Reading a minibinder interface on DNA topoisomerase I

The target is DNA topoisomerase I from Lacunisphaera limnophila, possibly just one domain of it. The binding site is a mostly helical patch of leucines, phenylalanines and polar residues, joined by the start of the chain.

Target sequence: MDLLKQMEWHRFEHVVAAYEKQLGHDAELTGFGADGGIDVLVYEKGTRLLKRVIQCKAFNNQRVGVDLVRAFYGAMTLQKVSSGAFYTTGTYTDDAMAIGRANPNLELVDGQAFLFHILQLPLSAQLQLFDVATEGDYTTPTCASCGVKMILKTAEKGRDSGNRFWGCRNYPRCRNTLRMAQS

Starting binder, 63 residues: MSRLEELLEFYIELFLASMNRIEERAEETGDVELFEREMEELKEEMKEHLEFLKKIAEEEESQ

Backbone model:
């Protein structure tokens, strides 16, 4: 089972931001609670002028579809940036890929392409990214509202009884949940 | 999983991704010489990474 398939969403964002920094780019993560689907901001070097925006999507068993890509492209337009990239640990549907081919200012990077890009870096950069990717608990999801590690729970009632899901550690004050990937 | 085992899995995935890209380019172009050259270059890179991984394994044994 490979590293990208096990990586939770918040860790993946950190790895992508670190990758951009290894390329020499002025990159930073957006904060918790940010709406709009932009995860990494890239500025023109030495300025605060936004040059490029990046969205990350960690998937275990679902391909990134056209609706997510279109929503990101809309966010690029609202930010008035000249380029953007979408990164996933998984793959894209054929219809999503067609959007990327039609729009040269939008790059779609799947998990295999990302791994290939990492291998092109100097060994020291590869090892730094490996360390970012594997530091601490990189598989338990992070609560998008609280920033704490979530807790695995089992549904106790209804037709979903026995199904497992992620709940926030701060429940009931925070009711954020995530479904587990099912195959 | 130890750090060495995780690093091994990391590099296995990186090299598999590179092999897939080389195969795709060869299919698109039909250029067998390019395929063979790129695969040989990848093999040499794998040997370099193997030397690095051997050093890590030796350090863990001495700890």
């Amino acid at each position: 089972m490979d590293l990208l398939k096990q990586m939770e969403w918040h860790r993946f964002e950190h790895v992508v931001a670190a990758y951009e920094k290894q390329l020499g780019h002025d990159a930073e993560l957006t904060g918790f609670g940010a709406d709009g689907g932009i995860d990494v901001l890239v500025y023109e070097k030495g300025t605060r002028l936004l040059k490029r925006v990046i969205q990350c999507k960690a998937f275990n068993n679902q391909r990134v579809g056209v609706d997510l890509v279109r929503a990101f492209y809309g966010a690029m337009t609202l930010q008035k940036v000249s380029s953007g990239a979408f990164y996933t640990t998984g793959t894209y549907t054929d219809d999503a890929m067609a959007i990327g081919r039609a729009n040269p200012n939008l790059e779609l990077v799947d998990g295999q392409a990302f791994l290939f890009h990492i291998l092109q870096l100097p060994l020291s950069a590869q090892l730094q990214l490996f360390d970012v990717a594997t530091e601490g608990d990189y598989t338990t999801p992070t609560c998008a509202s609280c920033g704490v590690k979530m807790i695995l729970k089992t549904a106790e009632k209804g037709r979903d009884s026995g199904n497992r899901f992620w709940g926030c550690r701060n429940y009931p004050r925070c009711r954020n949940t995530l479904r587990m990937a099912q195959s | 999983m130890s750090r060495l085992e995780e690093l091994l899995e990391f590099y296995i995935e990186l090299f598999l991704a590179s092999m897939n890209r080389i195969e795709e380019r060869a299919e698109e172009t039909g250029d067998v010489e390019l395929f063979e050259r790129e695969m040989e270059e990848l093999k040499e890179e794998m040997k370099e990474h193997l030397e690095f991984l051997k050093k890590i394994a030796e350090e863990e044994e001495s700890q």

All structures and outcomes here are computed predictions, not measurements. Each mutant is made from, and compared with, the best binder so far, called the template.

1. Q: Leu7, in binder helix 1, rests against target Leu127 and Phe130. How would you summarise the effect of p.Leu7Val? A: Predicted binding is greatly reduced. Val7 reaches only Phe130, binder Arg3 loses its salt bridge to target Asp131, and binder Tyr11 gives up its hydrogen bond to target Gln126. The shorter side chain may unsettle its neighbours.

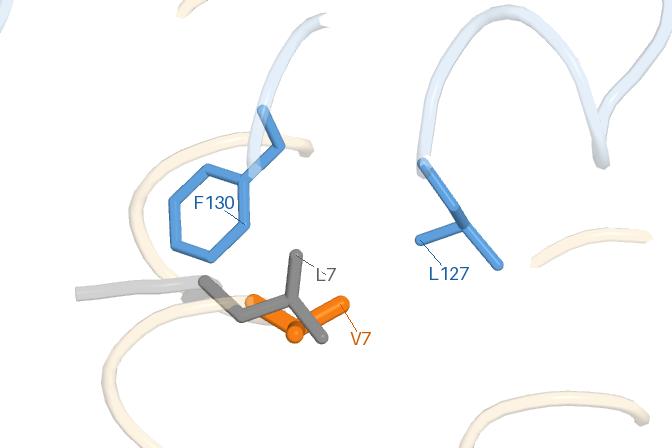
p.Leu7Val beside target Leu127 and Phe130, with the old side chain gray, the new one orange and target residues blue. Dashes in these pictures mark polar contacts in a single prediction; the text counts only contacts that most of the models share.

2. Q: In helix 1, Tyr11 hydrogen-bonds to target Gln126, while Leu14 nestles among target Leu115, Ile118 and Leu119. Does p.Tyr11Arg/p.Leu14Phe tend to improve or spoil binding? A: It spoils predicted binding badly, and no reliable complex emerges. Charge near the greasy patch or a ring crowding the leucine's space could be responsible.

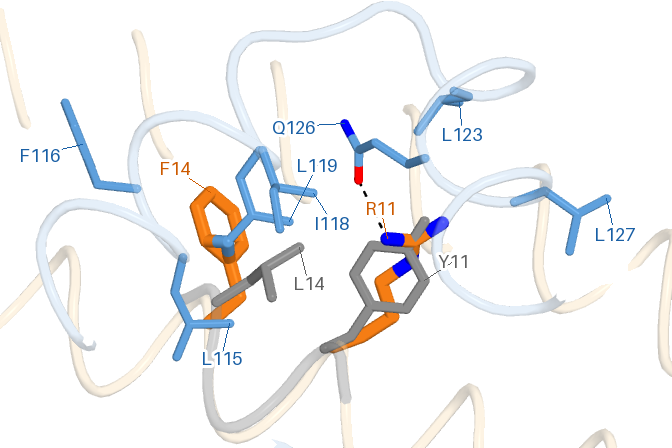
p.Tyr11Arg/p.Leu14Phe with target Leu115, Ile118, Leu119 and Gln126.

3. Q: His49, in binder helix 2, also hydrogen-bonds to target Gln126. Does p.His49Tyr make a weaker binder? A: Yes, a far weaker one in the model. Yet Tyr49 keeps a hydrogen bond to Gln126 and adds packing against target Leu119 and Leu123, so the contacts do not explain the loss.

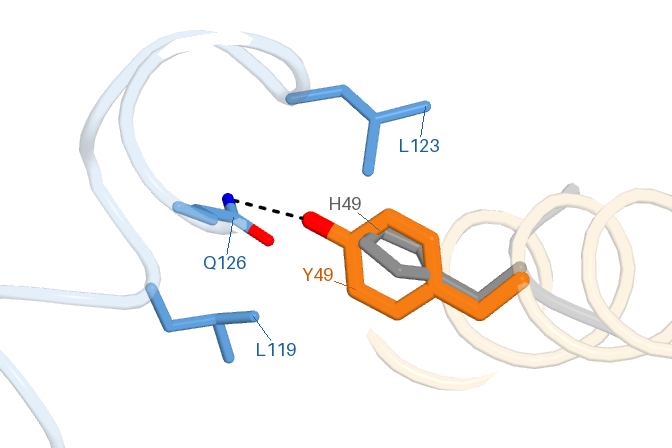
p.His49Tyr with target Leu119, Leu123 and Gln126.

4. Q: Ala17, in helix 1, lies against target Gln112 and Leu115. Could p.Ala17Tyr boost binding? A: No, binding is expected to fall sharply, and the binder's placement becomes uncertain. The helix probably sits too close here to admit an aromatic ring.

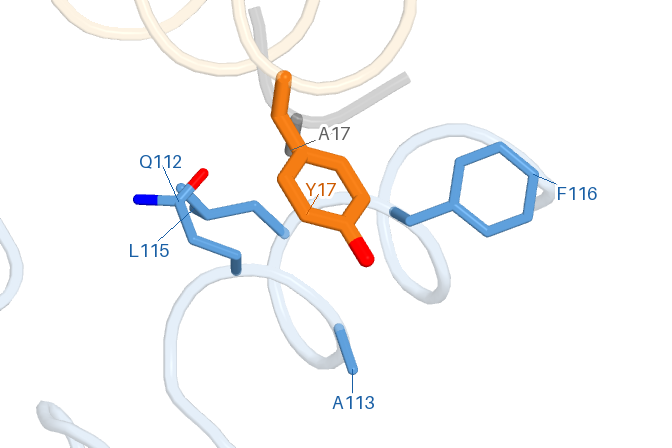
p.Ala17Tyr near target Gln112 and Leu115.

5. Q: Next to Ala17 and its Gln112 and Leu115 partners, binder Ser18 touches target Phe116. What does p.Ala17Met/p.Ser18Lys do to affinity? A: It reduces predicted affinity greatly, leaving no trustworthy pose. Crowding at position 17 would fit again, although the long, charged lysine may contribute.

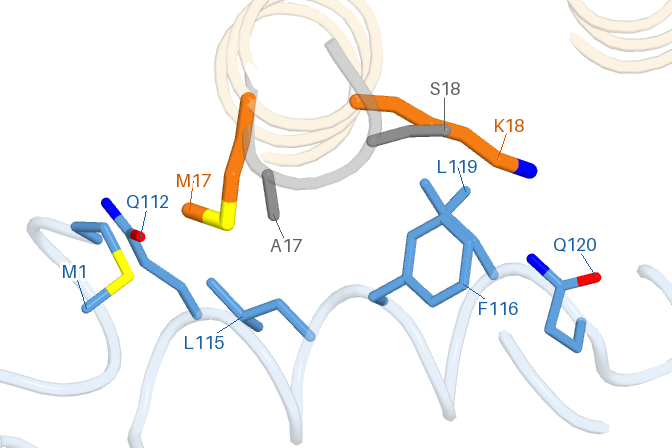
p.Ala17Met/p.Ser18Lys with target Gln112, Leu115 and Phe116.

6. Q: In helix 1, Glu6 touches target Phe130 and hydrogen-bonds to target Tyr138, while Phe10 contacts target Leu3 and Phe130. What is the consequence of p.Glu6Asp/p.Phe10Val? A: Modelled binding is much reduced, with no dependable arrangement. Both side chains shrink, plausibly uncovering Phe130, but their effects cannot be separated.

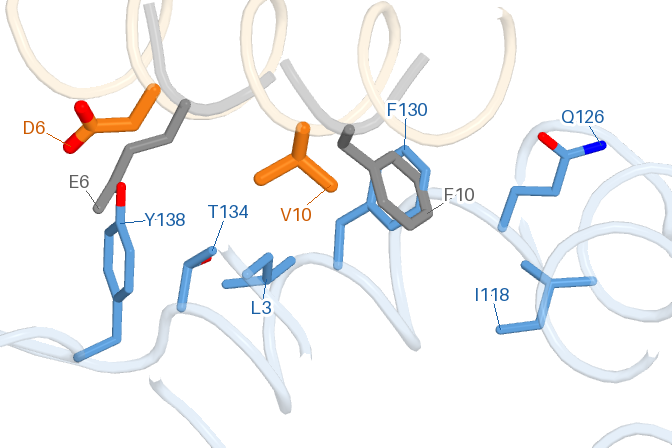
p.Glu6Asp/p.Phe10Val with target Leu3, Phe130 and Tyr138.

7. Q: Leu7 meets target Leu127 and Phe130, and Phe52 in helix 2 covers target Leu123 and Leu127. Would p.Leu7Val/p.Phe52His improve or spoil binding? A: It improves predicted binding and becomes the template. His52 keeps both leucine contacts and Val7 only Phe130. Binder Tyr11 moves from target Gln126 to those leucines, while binder Phe10 gains Gln126. Since Val7 alone fares badly, His52 makes the difference in this background, though it is never tried alone. Its smaller, more polar ring may suit the patch's edge.

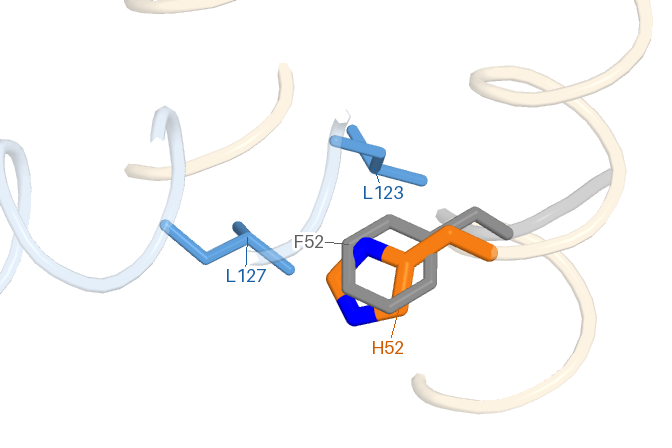
p.Phe52His with target Leu123 and Leu127.

8. Q: Binder Tyr11 now lies on target Leu123 and Leu127, and binder His49 touches Leu123 and hydrogen-bonds to target Gln126. Does p.Tyr11Val/p.His49Phe weaken binding? A: Yes, severely in the prediction, which finds no convincing pose. Valine offers less surface and phenylalanine cannot make the hydrogen bond; either could matter.

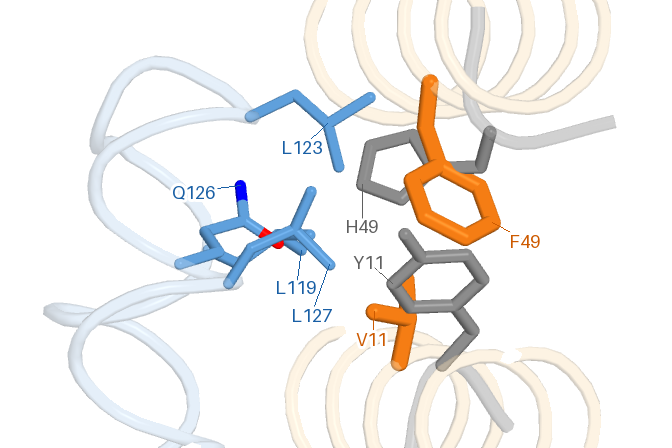
p.Tyr11Val/p.His49Phe with target Leu123, Gln126 and Leu127.

9. Q: Phe15 in helix 1 leans on target Leu119, and binder His49 meets target Leu123 and Gln126. Could p.Phe15Thr/p.His49Trp strengthen binding? A: No, computed binding drops steeply and the complex is poorly defined. Every replacement for His49 is larger and fares badly, suggesting limited room, though losing the Phe15 ring may also hurt.

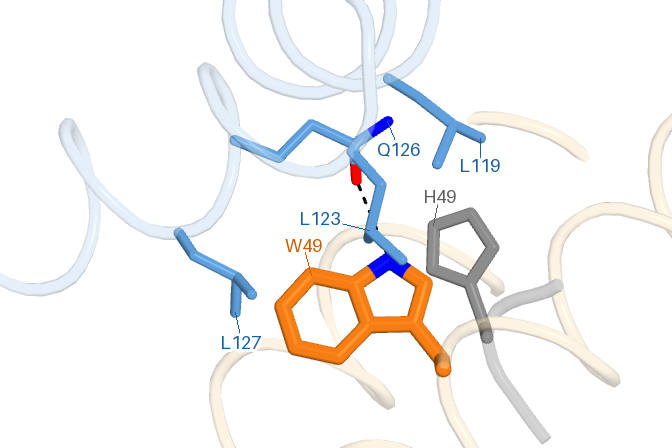
p.His49Trp with target Leu119, Leu123 and Gln126.

10. Q: Glu45 in helix 2 only grazes target Leu119. What does p.Glu45His do to affinity? A: It raises predicted affinity, and this mutant becomes the template. His45 settles against Leu119, where a largely neutral ring probably suits better than a carboxylate. Binder Arg21 gains target Ala113, while binder Val7, Phe15 and His49 lose their packing on target Phe130, Leu119 and Leu123, respectively.

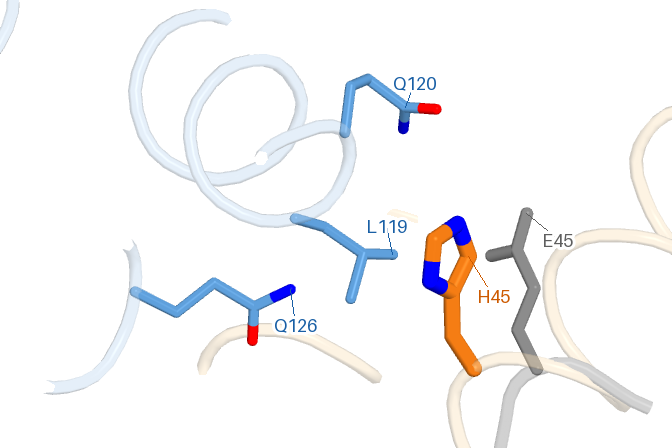
p.Glu45His with target Leu119, Gln120 and Gln126.

11. Q: Binder Met1, at the chain's tip, has no lasting target contact, and binder Glu6 touches target Phe130. How would you sum up p.Met1Gln/p.Glu6Met? A: Predicted binding is about unaltered, so the template stays. Met6 contacts target Phe130 and Thr134, and Gln1 brushes the target's Met1. Binder Val7 and Ile22 gain packing while binder Phe10 and Glu48 lose some, and these shifts may cancel.

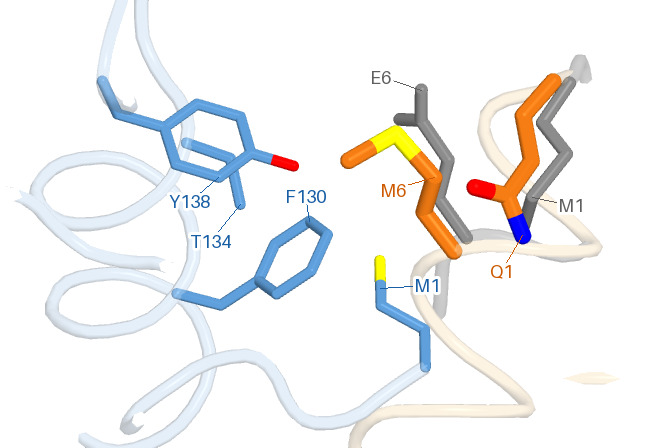
p.Met1Gln/p.Glu6Met with target Met1, Phe130 and Thr134.

12. Q: In helix 1, Arg3 forms a salt bridge with target Asp131, and Leu14 fits against target Leu115, Ile118 and Leu119. Does p.Arg3Trp/p.Leu14Phe help or harm binding? A: It does great harm to modelled binding, with no credible pose. Phe14 is again suspect, but tryptophan also removes the charge pairing.

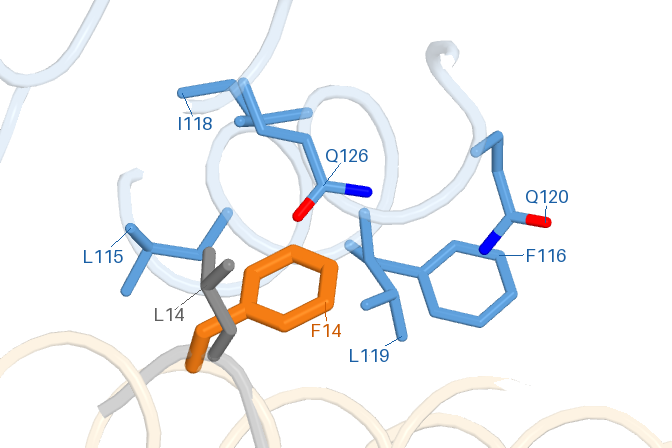
p.Leu14Phe, overlaid on the earlier design's pose, with target Leu115, Ile118 and Leu119.

13. Q: Binder Met1 has no stable partner on the target. Does p.Met1Gln alone make a weaker binder? A: No, predicted binding is essentially unchanged, and the template stays. Gln1 finds no partner either, though binder Ile22 picks up target Phe116. The tip seems to matter little, which suggests Met6 is roughly neutral too.

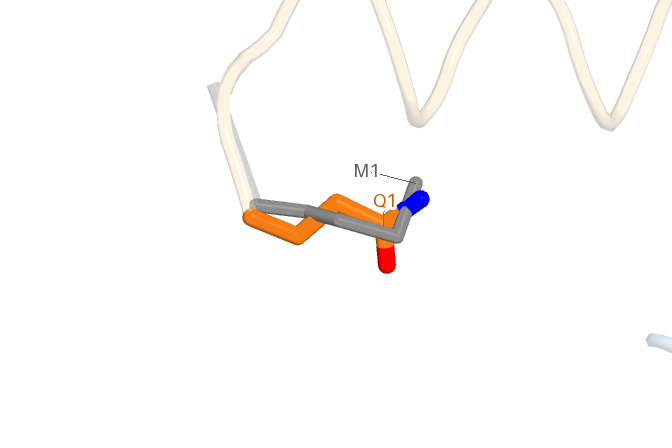
p.Met1Gln, with no target residue close enough to draw.

14. Q: Binder Phe10 spans target Leu3, Gln126 and Phe130, while Glu48 in helix 2 touches target Leu123. Could p.Phe10Asp/p.Glu48Asn boost binding? A: No, it is predicted to weaken binding greatly, and the pose is unreliable. A short carboxylate seems a poor substitute for a ring among nonpolar partners, though Asn48 may share the blame.

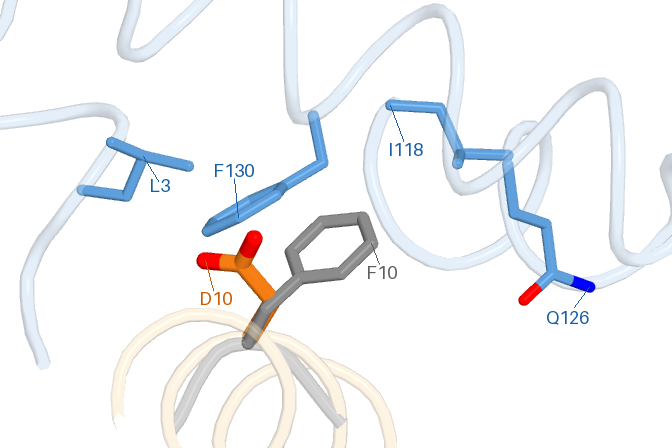
p.Phe10Asp, overlaid on the earlier design's pose, with target Leu3, Gln126 and Phe130.

15. Q: Binder Phe10 meets target Leu3, Gln126 and Phe130. Binder Glu13 touches target Met1, Asp2 and Leu3, hydrogen-bonding to the Leu3 backbone despite the like charge of Asp2. What does p.Phe10Glu/p.Glu13Arg do to affinity? A: Predicted affinity plunges, and no secure placement is found. Arginine might complement Asp2, but it risks the backbone bond, and the Phe10 ring is gone again.

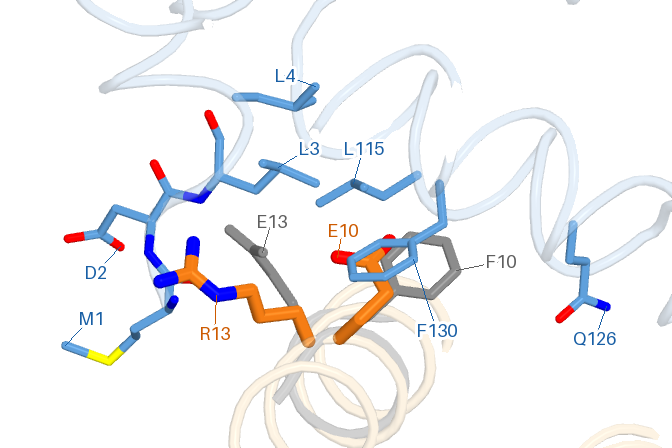
p.Phe10Glu/p.Glu13Arg, overlaid on the earlier design's pose, with target Asp2, Leu3 and Phe130.

The best design comes from mutant 10 and carries p.Leu7Val/p.Glu45His/p.Phe52His. It is predicted to bind far better than the start, with a confidently modelled interface.

Final sequence: MSRLEEVLEFYIELFLASMNRIEERAEETGDVELFEREMEELKEHMKEHLEHLKKIAEEEESQ

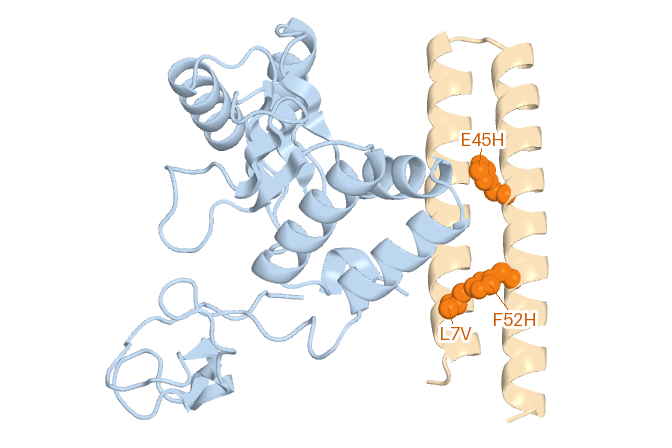
The final complex, with the target pale blue, the binder pale orange and side chains that differ from the start as orange spheres.

The predictions favor a nonpolar core on binder helix 1: Phe10 against target Leu3 and Phe130, Tyr11 on target Leu123 and Leu127, and Leu14 among target Leu115, Ile118 and Leu119. Small Ala17 and Ser18 suit the close approach to target Leu115 and Phe116. On helix 2 they favor compact, polar rings: His45 on target Leu119, His49 bonded to target Gln126, and His52 on target Leu123 and Leu127. At the rim, binder Arg3 pairs with target Asp131 and binder Glu13 bonds to the target's backbone, while binder positions 1 and 6 appear to allow some variation.

The predictions argue against tyrosine at binder positions 17 or 49, and against Val7 without His52. With less certainty, because these edits come in pairs, they also disfavor losing the rings at 10 and 11 or enlarging Leu14.